Engineer: The target is the bacterial large ribosomal subunit protein uL22: MEVRAIYKMARISPFKSRDVARSIKGMDARDAFNVLAFYPKKAARLIRKTLGSAIANAENNHNLRAQDLYVKGVFVDEGPKFRRYQPKARGSAGIIRKRTAHICVVLDEKENKS

The starting antibody Fv, with each chain numbered sequentially, is: VH: QVQLQESGPGLVKPSETLSLTCTVSGFSVSDYEWHWVRQAPGKGLEWLGVIYDDGNTNYNTPFTSRLTISVDTSKNQFSLKLSSVTAADTAVYYCARDDLLNFEHWGQGTLVTVSS VL: EIVLTQSPDFQSVTPKEKVTITCRASQSNNGPIHWYQQKPDQSPKLLIKHTSYRASGIPSRFSGSGSGTDFTLTINSLEAEDAATYYCQQTLNLRGTFGQGTKLEIK

Here is the predicted structure of the unmutated complex.
């Protein structure tokens, strides 16, 4: 059974998240949560927050144990670009596009231990 | 494929500055954190320091007054300078890439001898 | 400042035996431990990352475990090519601390 959480509209580019996402794929969910605490990058903090939400979702809404879960994937998709008006001296507004991303953490149940 | 190659003089006189360069291929030097590690003959691995992608550094305590790590993005290189060397600084020097708190990619190492 | 102390410093071992190397951190900090193999005149090679995850291409006879201050590298059936020096490492605040090393030789 897959359980997921999404952190929408994160102010981070998908490119900067790639190595962190790749590094935790396939890890035990609790191990990934611990490892991310030590990596001094904004992407790691945001992915860790999202992972924590996915674990809580599994425990609270699906009656699963965190010890039985692994990180099936972390997906960082380009989200909507915010348009932000910036006043200019001569009365015309400039439009600035700011990048956002959606962080999706997918957990799945581990296969039977042999 | 990531490759790292140390280069620099193999012999340095006491009290002078040891200077090494690590040339990076396969990735941009500005996208990662980079470490220097050394190993004196017959001894264990000794971590020297790291340079972050933003240019900040963190040095092992015994070296804070003598060590400088820097980056040259135009040459895709990062460098080590260790001032006021003694015979105790004779070692094989390795550069390594930070791979989420571990070192999967190492250079081949270069021996630097401090001798008159 | 974290000090990593490995045990033993040296062990002479017979092929096909199980070998256990320990790494003890001077403080409990919940940081993961990494293990490296180094053969003479070679760069260190990552074996185990984040306490228990084998690096790419590492044979299944190598495993890692531990938590808190006590960590273990296990070679489940030693092969002759495993004669080398083994190092543990813990990184806190991107400061990479190494253990003093454990040398394995073949009897």
């Amino acid at each position: 059974m897959e359980v997921r959480a999404i952190y929408k509209m994160a102010r981070i580019s998908p490119f900067k998240s790639r190595d962190v996402a790749r590094s935790i794929k396939g890890m035990d969910a609790r191990d990934a949560f611990n490892v991310l605490a030590f990596y001094p990058k904004k992407a790691a903090r945001l992915i860790r927050k999202t992972l924590g939400s996915a674990i809580a979702n599994a425990e609270n809404n699906h009656n699963l144990r965190a010890q039985d879960l692994y990180v099936k994937g972390v997906f960082v998709d380009e989200g909507p670009k915010f348009r932000r008006y910036q006043p200019k001296a001569r009365g015309s507004a400039g439009i600035i596009r700011k990048r956002t991303a959606h962080i999706c953490v997918v957990l799945d149940e581990k296969e039977n231990k042999s | 494929q990531v490759q790292l190659q140390e280069s620099g003089p193999g012999l340095v006189k006491p009290s002078e500055t040891l200077s090494l360069t690590c040339t990076v291929s396969g990735f941009s030097v500005s996208d990662y954190e980079w470490h220097w590690v050394r190993q004196a003959p017959g001894k264990g691995l000794e971590w020297l320091g790291v340079i972050y992608d933003d240019g900040n550094t963190n040095y092992n305590t015994p070296f804070t007054s003598r060590l400088t790590i820097s980056v040259d993005t135009s040459k895709n290189q990062f460098s080590l300078k260790l001032s006021s060397v003694t015979a105790a600084d004779t070692a094989v020097y390795y550069c390594a890439r930070d791979d989420l708190l571990n070192f999967e990619h190492w250079g081949q190492g270069t021996l630097v001898t401090v001798s008159s | 400042e974290i000090v990593l102390t490995q045990s033993p410093d040296f062990q002479s071992v017979t092929p096909k035996e199980k070998v256990t190397i320990t790494c003890r951190a001077s403080q409990s900090n919940n940081g993961p431990i990494h293990w490296y193999q180094q053969k003479p005149d070679q760069s260190p090679k990552l074996l185990i990352k984040h306490t228990s995850y084998r690096a790419s291409g590492i044979p299944s006879r190598f495993s890692g475990s531990g938590s808190g201050t006590d960590f273990t590298l296990t070679i489940n059936s030693l092969e002759a090519e495993d004669a080398a020096t083994y190092y543990c490492q813990q990184t806190l605040n991107l400061r990479g601390t190494f253990g003093q090393g454990t040398k394995l030789e073949i009897k």

Analyst: Every structure and binding outcome here comes from computation rather than experimental measurement.

Engineer: What does light-chain p.Leu94Val do?

Analyst: It gives a predicted loss, so the starting sequence remains the working design. Leu94 in CDR-L3 rests against target Pro40, whereas the valine design has no reliable pose. The shorter side chain may fail to reach the proline.

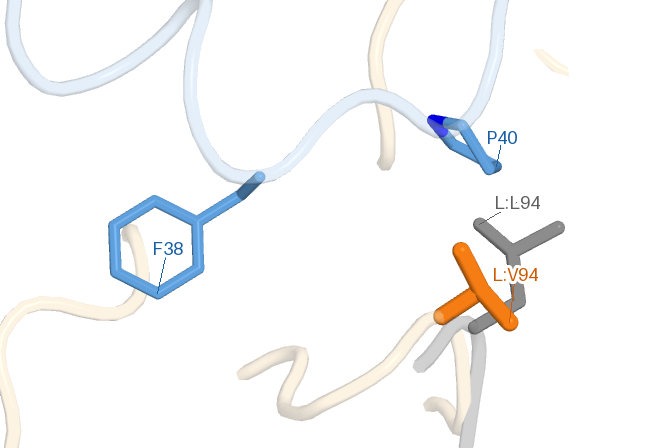
Light-chain p.Leu94Val is shown near target Phe38 and Pro40, with the old side chain gray, the new one orange and target residues blue. Here and below, any dashes link polar atoms that lie close in one sampled model; the text goes by what most predictions agree on, which may be fewer bonds.

Engineer: How about heavy-chain p.Asp98Leu?

Analyst: That is a large predicted gain, and it becomes the working design. Both side chains at this CDR-H3 position only graze target Tyr39, and heavy-chain Arg97 now sits near the similarly charged target Arg22, so the contacts do not explain the gain. Removing a charge from a partly enclosed position might help.

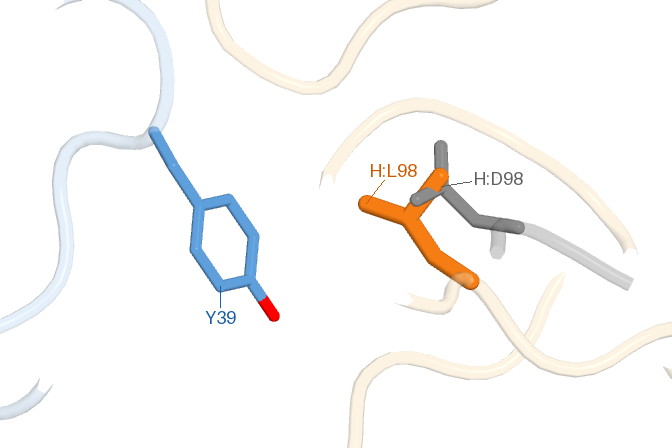
Heavy-chain p.Asp98Leu is shown beside target Tyr39.

Engineer: And heavy-chain p.Leu98Met with light-chain p.Asn30Trp?

Analyst: The pair is predicted to bind worse and is dropped. Methionine brushes target Tyr39 much as leucine does. In CDR-L1, Trp30 lies against target Phe38, but the backbone hydrogen bond to target Asn34 disappears. Light-chain Lys49 gains a hydrogen bond to the backbone of target Ser23. Neither substitution can be blamed alone.

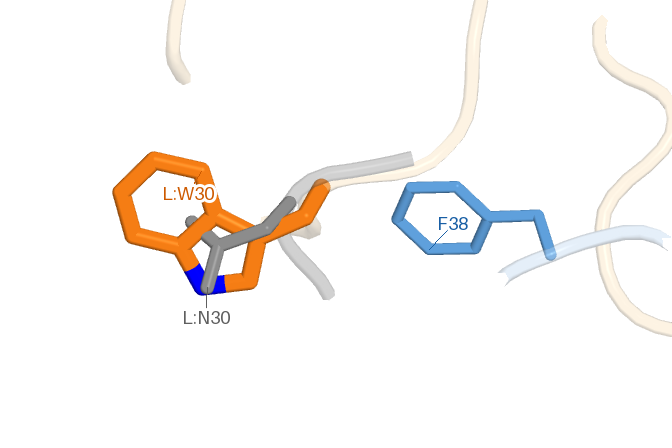
Light-chain p.Asn30Trp appears with target Phe38.

Engineer: What follows from light-chain p.Pro32Val?

Analyst: A large predicted loss, so proline stays. In the working design it sits against target Val35, which the valine hardly reaches. Light-chain Asn30 trades its backbone bond to target Asn34 for contact with Phe38, while light-chain Lys49 bonds to the target Ser23 backbone. Proline's rigid ring probably helps shape CDR-L1.

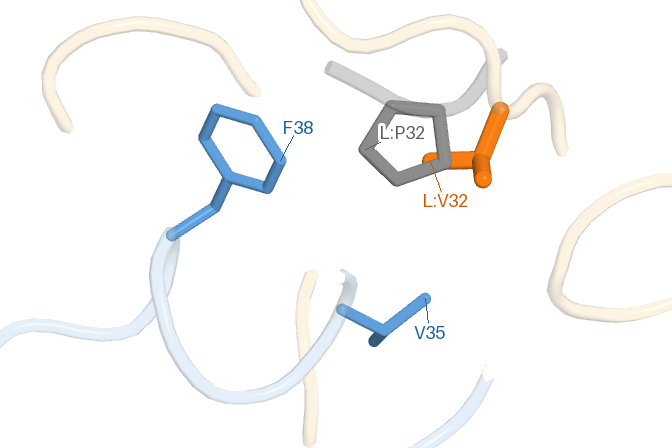
Light-chain p.Pro32Val is drawn with target Val35 and Phe38.

Engineer: What about heavy-chain p.Phe27Lys and p.Asp53Gln together?

Analyst: Predicted binding is about the same, and neither is kept. Position 27 in CDR-H1 loses a faint contact with target Asp19, and position 53 in CDR-H2 loses its salt bridge to target Lys41. The pose shifts: heavy-chain Leu100 reaches target Val20 and Lys41, and light-chain His50 hydrogen-bonds to target Tyr39 in place of heavy-chain Glu33. Heavy-chain Tyr32 stops packing against target Asp19, and heavy-chain Arg97 moves clear of target Arg22. These changes may cancel out.

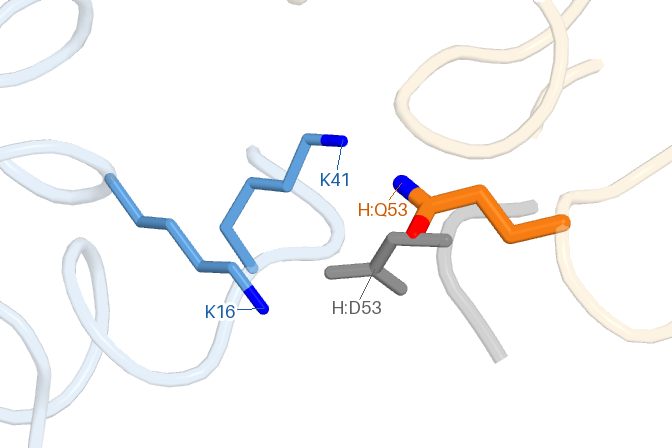
Heavy-chain p.Asp53Gln is shown with target Lys16 and Lys41.

Engineer: How does heavy-chain p.Arg97Ala fare with light-chain p.Lys49Pro?

Analyst: It is predicted to bind far worse, so the working design stands. Arg97 in CDR-H3 lies near target Arg22, and framework Lys49 skims target Ser23; with both replaced, the antibody cannot be placed reliably. Any relief of repulsion may be outweighed by lost loop support or by proline distorting the framework.

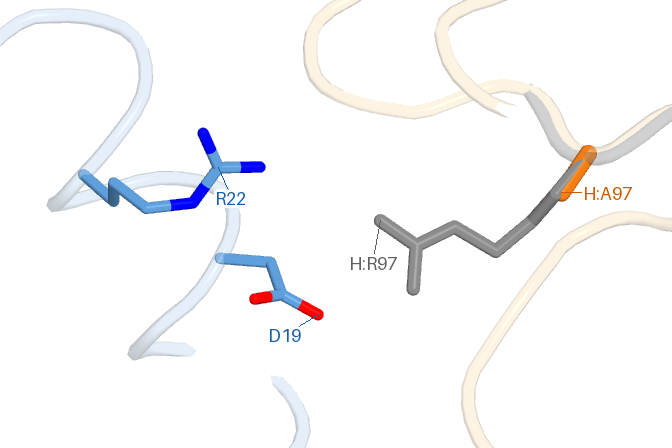
Heavy-chain p.Arg97Ala is laid onto the earlier design's pose, near target Asp19 and Arg22.

Engineer: What happens with heavy-chain p.Ser30Ile and p.Leu100Lys?

Analyst: The predicted loss is large, and both are discarded. Ser30 in CDR-H1 has no consistent target contact, while Leu100 in CDR-H3 nestles against target Ser23, Val35 and Tyr39. No dependable pose emerges for the pair. Burying lysine's charge in that mostly nonpolar patch is a plausible cause, though it is not isolated.

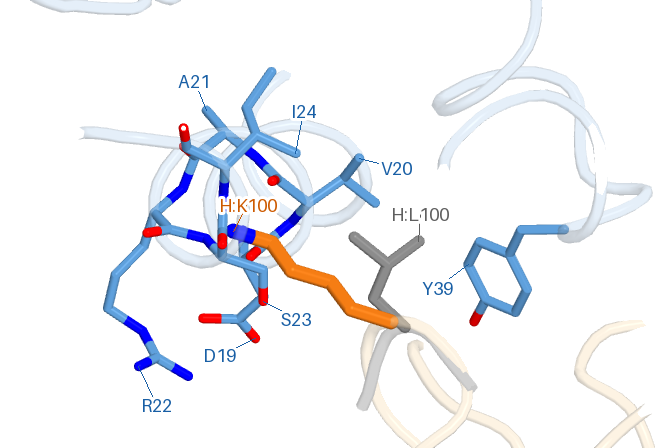
Heavy-chain p.Leu100Lys is overlaid on the earlier design's pose, with target Asp19 through Ile24 and Tyr39.

Engineer: And light-chain p.Asn29Glu with p.Lys49Thr?

Analyst: This design is predicted to bind far worse and is set aside. Asn29 in CDR-L1 and framework Lys49 only brush target Phe38 and Ser23, respectively, and the new pose is uncertain. Such light contacts leave the size of the loss unexplained.

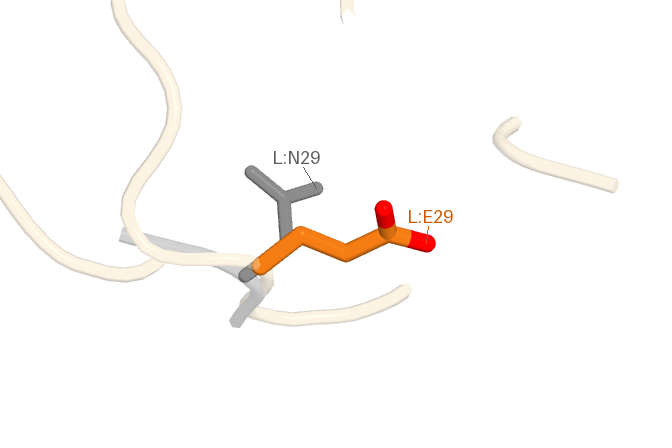
Light-chain p.Asn29Glu is laid onto the earlier design's pose, with no target residue close enough to draw.

Engineer: What about light-chain p.Asn30Gly with p.Gly31Ala?

Analyst: They bring a predicted gain, and both join the working design. Gly30 keeps the backbone hydrogen bond to target Asn34, which needs no side chain. Ala31 presses against target Phe38, which the former glycine scarcely meets. A methyl group suits that aromatic surface, although moving the glycine may also help CDR-L1 settle.

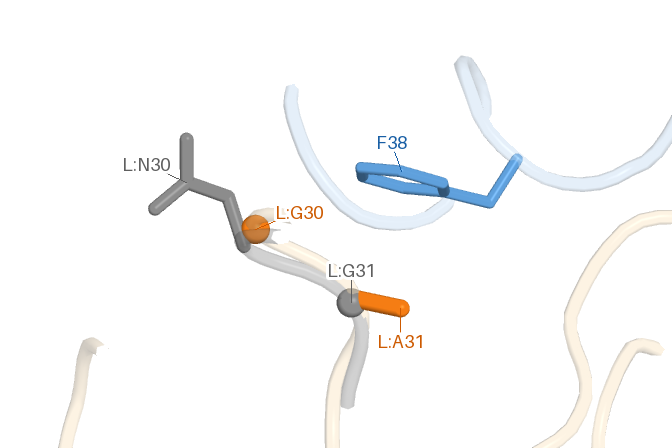
Light-chain p.Asn30Gly and p.Gly31Ala appear beside target Phe38.

Engineer: How does heavy-chain p.Asp53Leu do?

Analyst: It is predicted to bind worse, so aspartate stays. The salt bridge to target Lys41 gives way to a glancing contact. The charge pairing probably helps; the earlier glutamine design also loses it, but may compensate through its shifted pose or second substitution.

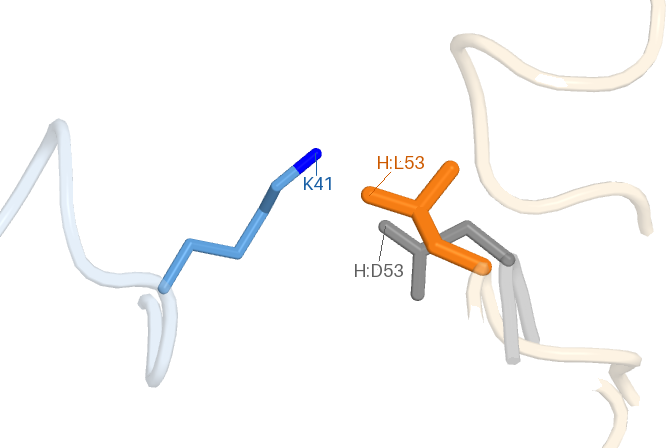
Heavy-chain p.Asp53Leu is drawn next to target Lys41.

Engineer: And heavy-chain p.Tyr32Asn with light-chain p.Ala31Trp?

Analyst: A large predicted loss rules that pair out. Tyr32 in CDR-H1 both touches and hydrogen-bonds to target Asp19, while Ala31 fits against target Phe38. The replacements yield no trustworthy pose. Asparagine may be too short, tryptophan too bulky, or both.

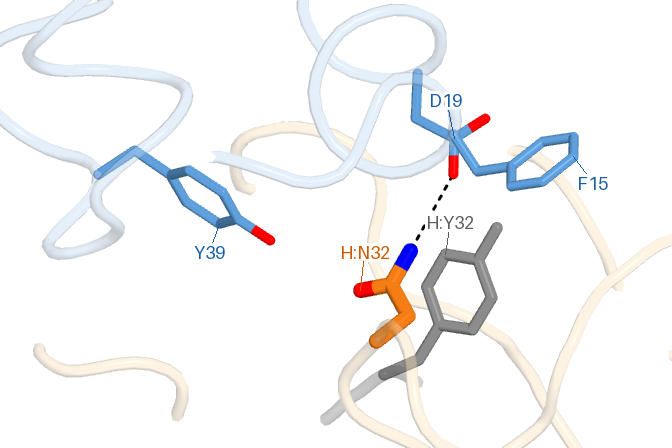
Heavy-chain p.Tyr32Asn is shown with target Phe15, Asp19 and Tyr39.

Engineer: What does light-chain p.Tyr53Asn do?

Analyst: It is predicted to bind far worse, and tyrosine is retained. This CDR-L2 tyrosine lies against target Met27 and Asp31, and hydrogen-bonds to Asp31 and the Asp28 backbone. Asparagine only grazes Met27 and Asp31, apparently lacking both the ring's surface and the hydroxyl's reach.

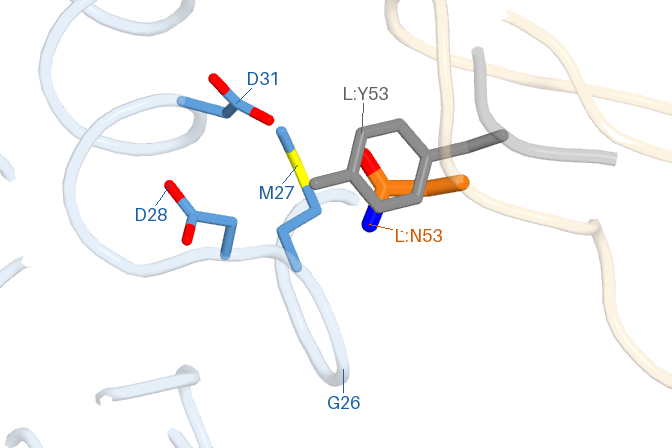
Light-chain p.Tyr53Asn appears with target Gly26, Met27, Asp28 and Asp31.

Engineer: How about heavy-chain p.Asp99Ser?

Analyst: That gives a predicted gain and enters the working design. Asp99 in CDR-H3 has no stable target contact, whereas serine hydrogen-bonds to target Asp19. Heavy-chain Arg97 also forms a salt bridge to Asp19, so removing a negative charge may let that acid approach. Heavy-chain Tyr32 loses its hydrogen bond there, heavy-chain Leu101 takes over target Val35 from Leu100, and light-chain Lys49 bonds to the target Ser23 backbone.

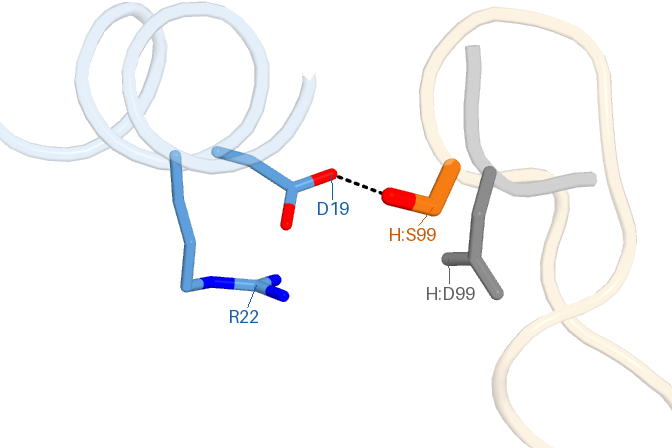
Heavy-chain p.Asp99Ser is shown near target Asp19 and Arg22.

Engineer: And light-chain p.Gly96Ala?

Analyst: Predicted binding is essentially unchanged, and glycine stays. Neither residue at this CDR-L3 position makes lasting contact with the target. The methyl group seems tolerated, although heavy-chain Leu101 loses its packing against target Val35.

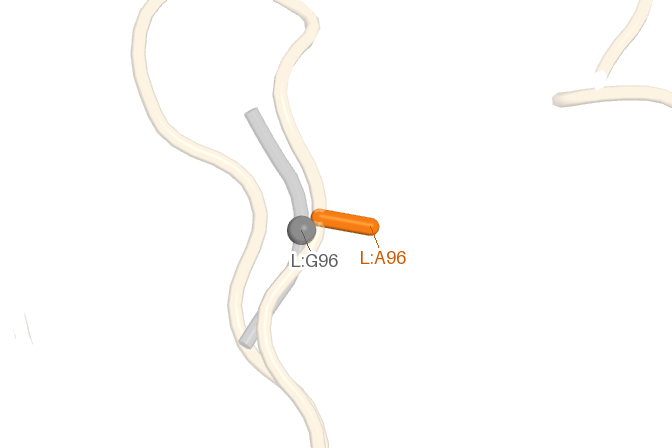
Light-chain p.Gly96Ala is shown with no target residue near enough to draw.

Engineer: What comes of light-chain p.Tyr53Leu with p.Leu92Met?

Analyst: A large predicted loss, so neither carries forward. Leu53 loses the tyrosine's hydrogen bonds and only skims target Met27, while Met92 in CDR-L3 preserves contact with target Phe38. Target Val35 passes from heavy-chain Leu101 back to Leu100, and light-chain Lys49 loses its backbone partner. Given the asparagine result, the missing tyrosine is the likelier cause.

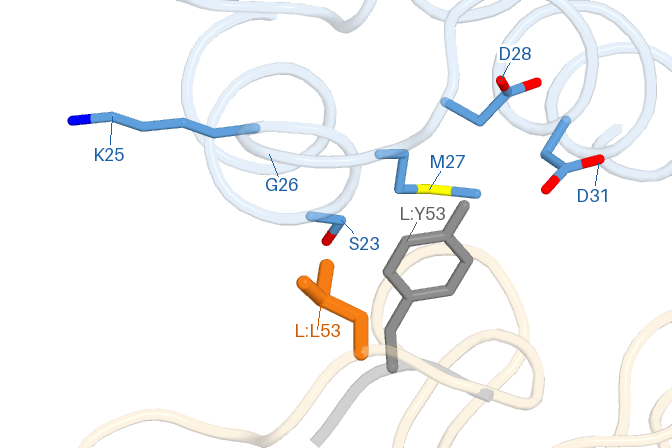
Light-chain p.Tyr53Leu is drawn with target residues including Met27, Asp28 and Asp31.

Engineer: What about heavy-chain p.Glu33Tyr with light-chain p.Tyr53Val?

Analyst: Together they are predicted to bind far worse, leaving the working design as it is. Glu33 in CDR-H1 hydrogen-bonds to target Tyr39 and lies against target Lys41 in a salt bridge. Tyrosine cannot supply that charge, and valine lacks the ring and hydroxyl that engage target Met27, Asp28 and Asp31. The new pose is unresolved, and either substitution could contribute.

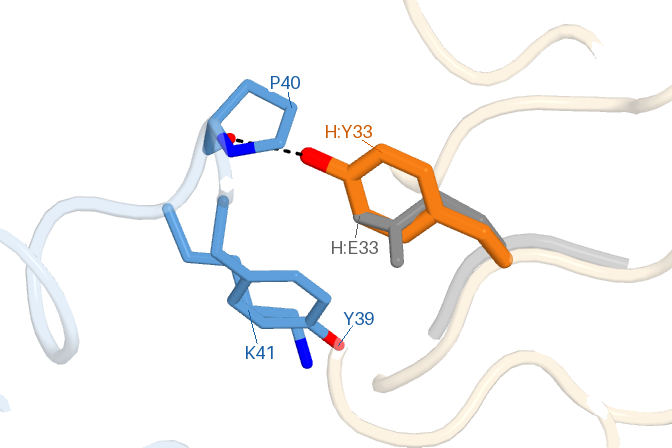
Heavy-chain p.Glu33Tyr appears with target Tyr39, Pro40 and Lys41.

Engineer: And heavy-chain p.Tyr52Asp with light-chain p.His50Phe?

Analyst: This pair is predicted to bind better, making a new working design. Tyr52 in CDR-H2 has no persistent contact, but Asp52 lies against target Lys41 and forms a salt bridge. Heavy-chain Asp54 also pairs with that lysine, while heavy-chain Glu33 gives up its bridge and settles against target Tyr39. In CDR-L2, Phe50 replaces histidine's hydrogen bond to target Ser23 with packing, and keeps target Met27 and Val35. Both charge pairing and nonpolar fit may help.

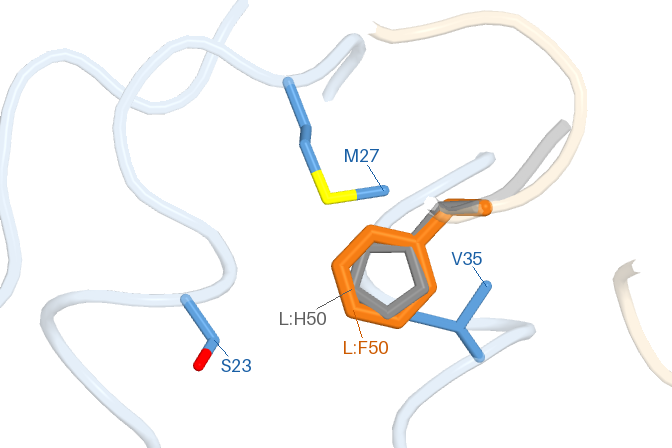
Light-chain p.His50Phe is shown with target Ser23, Met27 and Val35.

Engineer: How do heavy-chain p.Glu33Gln and p.Leu100Trp fare?

Analyst: They produce a large predicted loss and are not kept. Gln33 loses the hydrogen bond to target Tyr39 and only brushes it and Lys41. Trp100 retains leucine's contacts with target Val20, Ser23, Leu36 and Tyr39 and adds Ile24 and Val35, while heavy-chain Leu101 loses Val35. Crowding, the missing glutamate, or both may outweigh the extra contact.

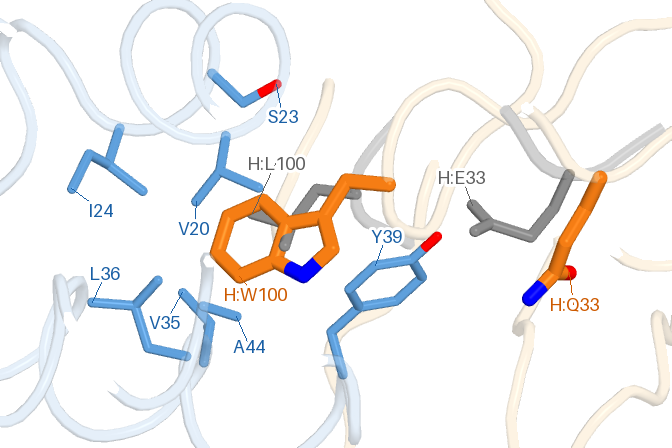
Heavy-chain p.Leu100Trp and p.Glu33Gln are drawn with target residues including Val20, Ile24, Val35 and Tyr39.

Engineer: Which design is best overall?

Analyst: The current working design, which is predicted to bind far better than the start. It carries heavy-chain p.Tyr52Asp, p.Asp98Leu and p.Asp99Ser, with light-chain p.Asn30Gly, p.Gly31Ala and p.His50Phe, and its interface is modelled with confidence.

Its sequence is: VH: QVQLQESGPGLVKPSETLSLTCTVSGFSVSDYEWHWVRQAPGKGLEWLGVIDDDGNTNYNTPFTSRLTISVDTSKNQFSLKLSSVTAADTAVYYCARLSLLNFEHWGQGTLVTVSS VL: EIVLTQSPDFQSVTPKEKVTITCRASQSNGAPIHWYQQKPDQSPKLLIKFTSYRASGIPSRFSGSGSGTDFTLTINSLEAEDAATYYCQQTLNLRGTFGQGTKLEIK

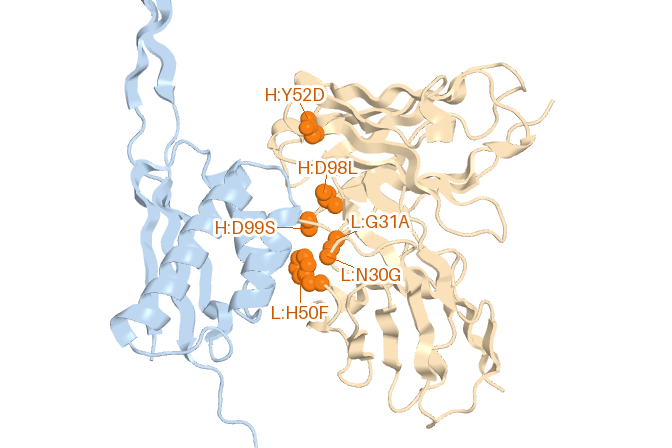
The whole final complex has the target in pale blue and the binder in pale orange, with side chains that differ from the start as orange spheres.

Engineer: So what does this target want from a binder?

Analyst: The predictions favor a closely fitted nonpolar center. Heavy-chain Leu98, Leu100 and Leu101 gather around target Tyr39 and the nearby helices. Light-chain Ala31, Pro32 and Leu92 cover target Phe38, light-chain Leu94 reaches target Pro40, and light-chain Phe50 meets target Met27 and Val35. Light-chain position 53 favors tyrosine, which supplies both packing and hydrogen bonds.

Around that center, they favor acids at heavy-chain positions 52 to 54 facing target Lys41, heavy-chain Glu33 bonding to target Tyr39, and heavy-chain Tyr32, Arg97 and a small neutral residue at 99 near target Asp19. They weigh against shortening light-chain Tyr53 or Leu94, replacing light-chain Pro32, or placing aspartate at heavy-chain 98 or 99. Charge or bulk at heavy-chain 100, tryptophan in CDR-L1 and replacement of light-chain Lys49 also look unfavorable, though that evidence comes only from paired substitutions.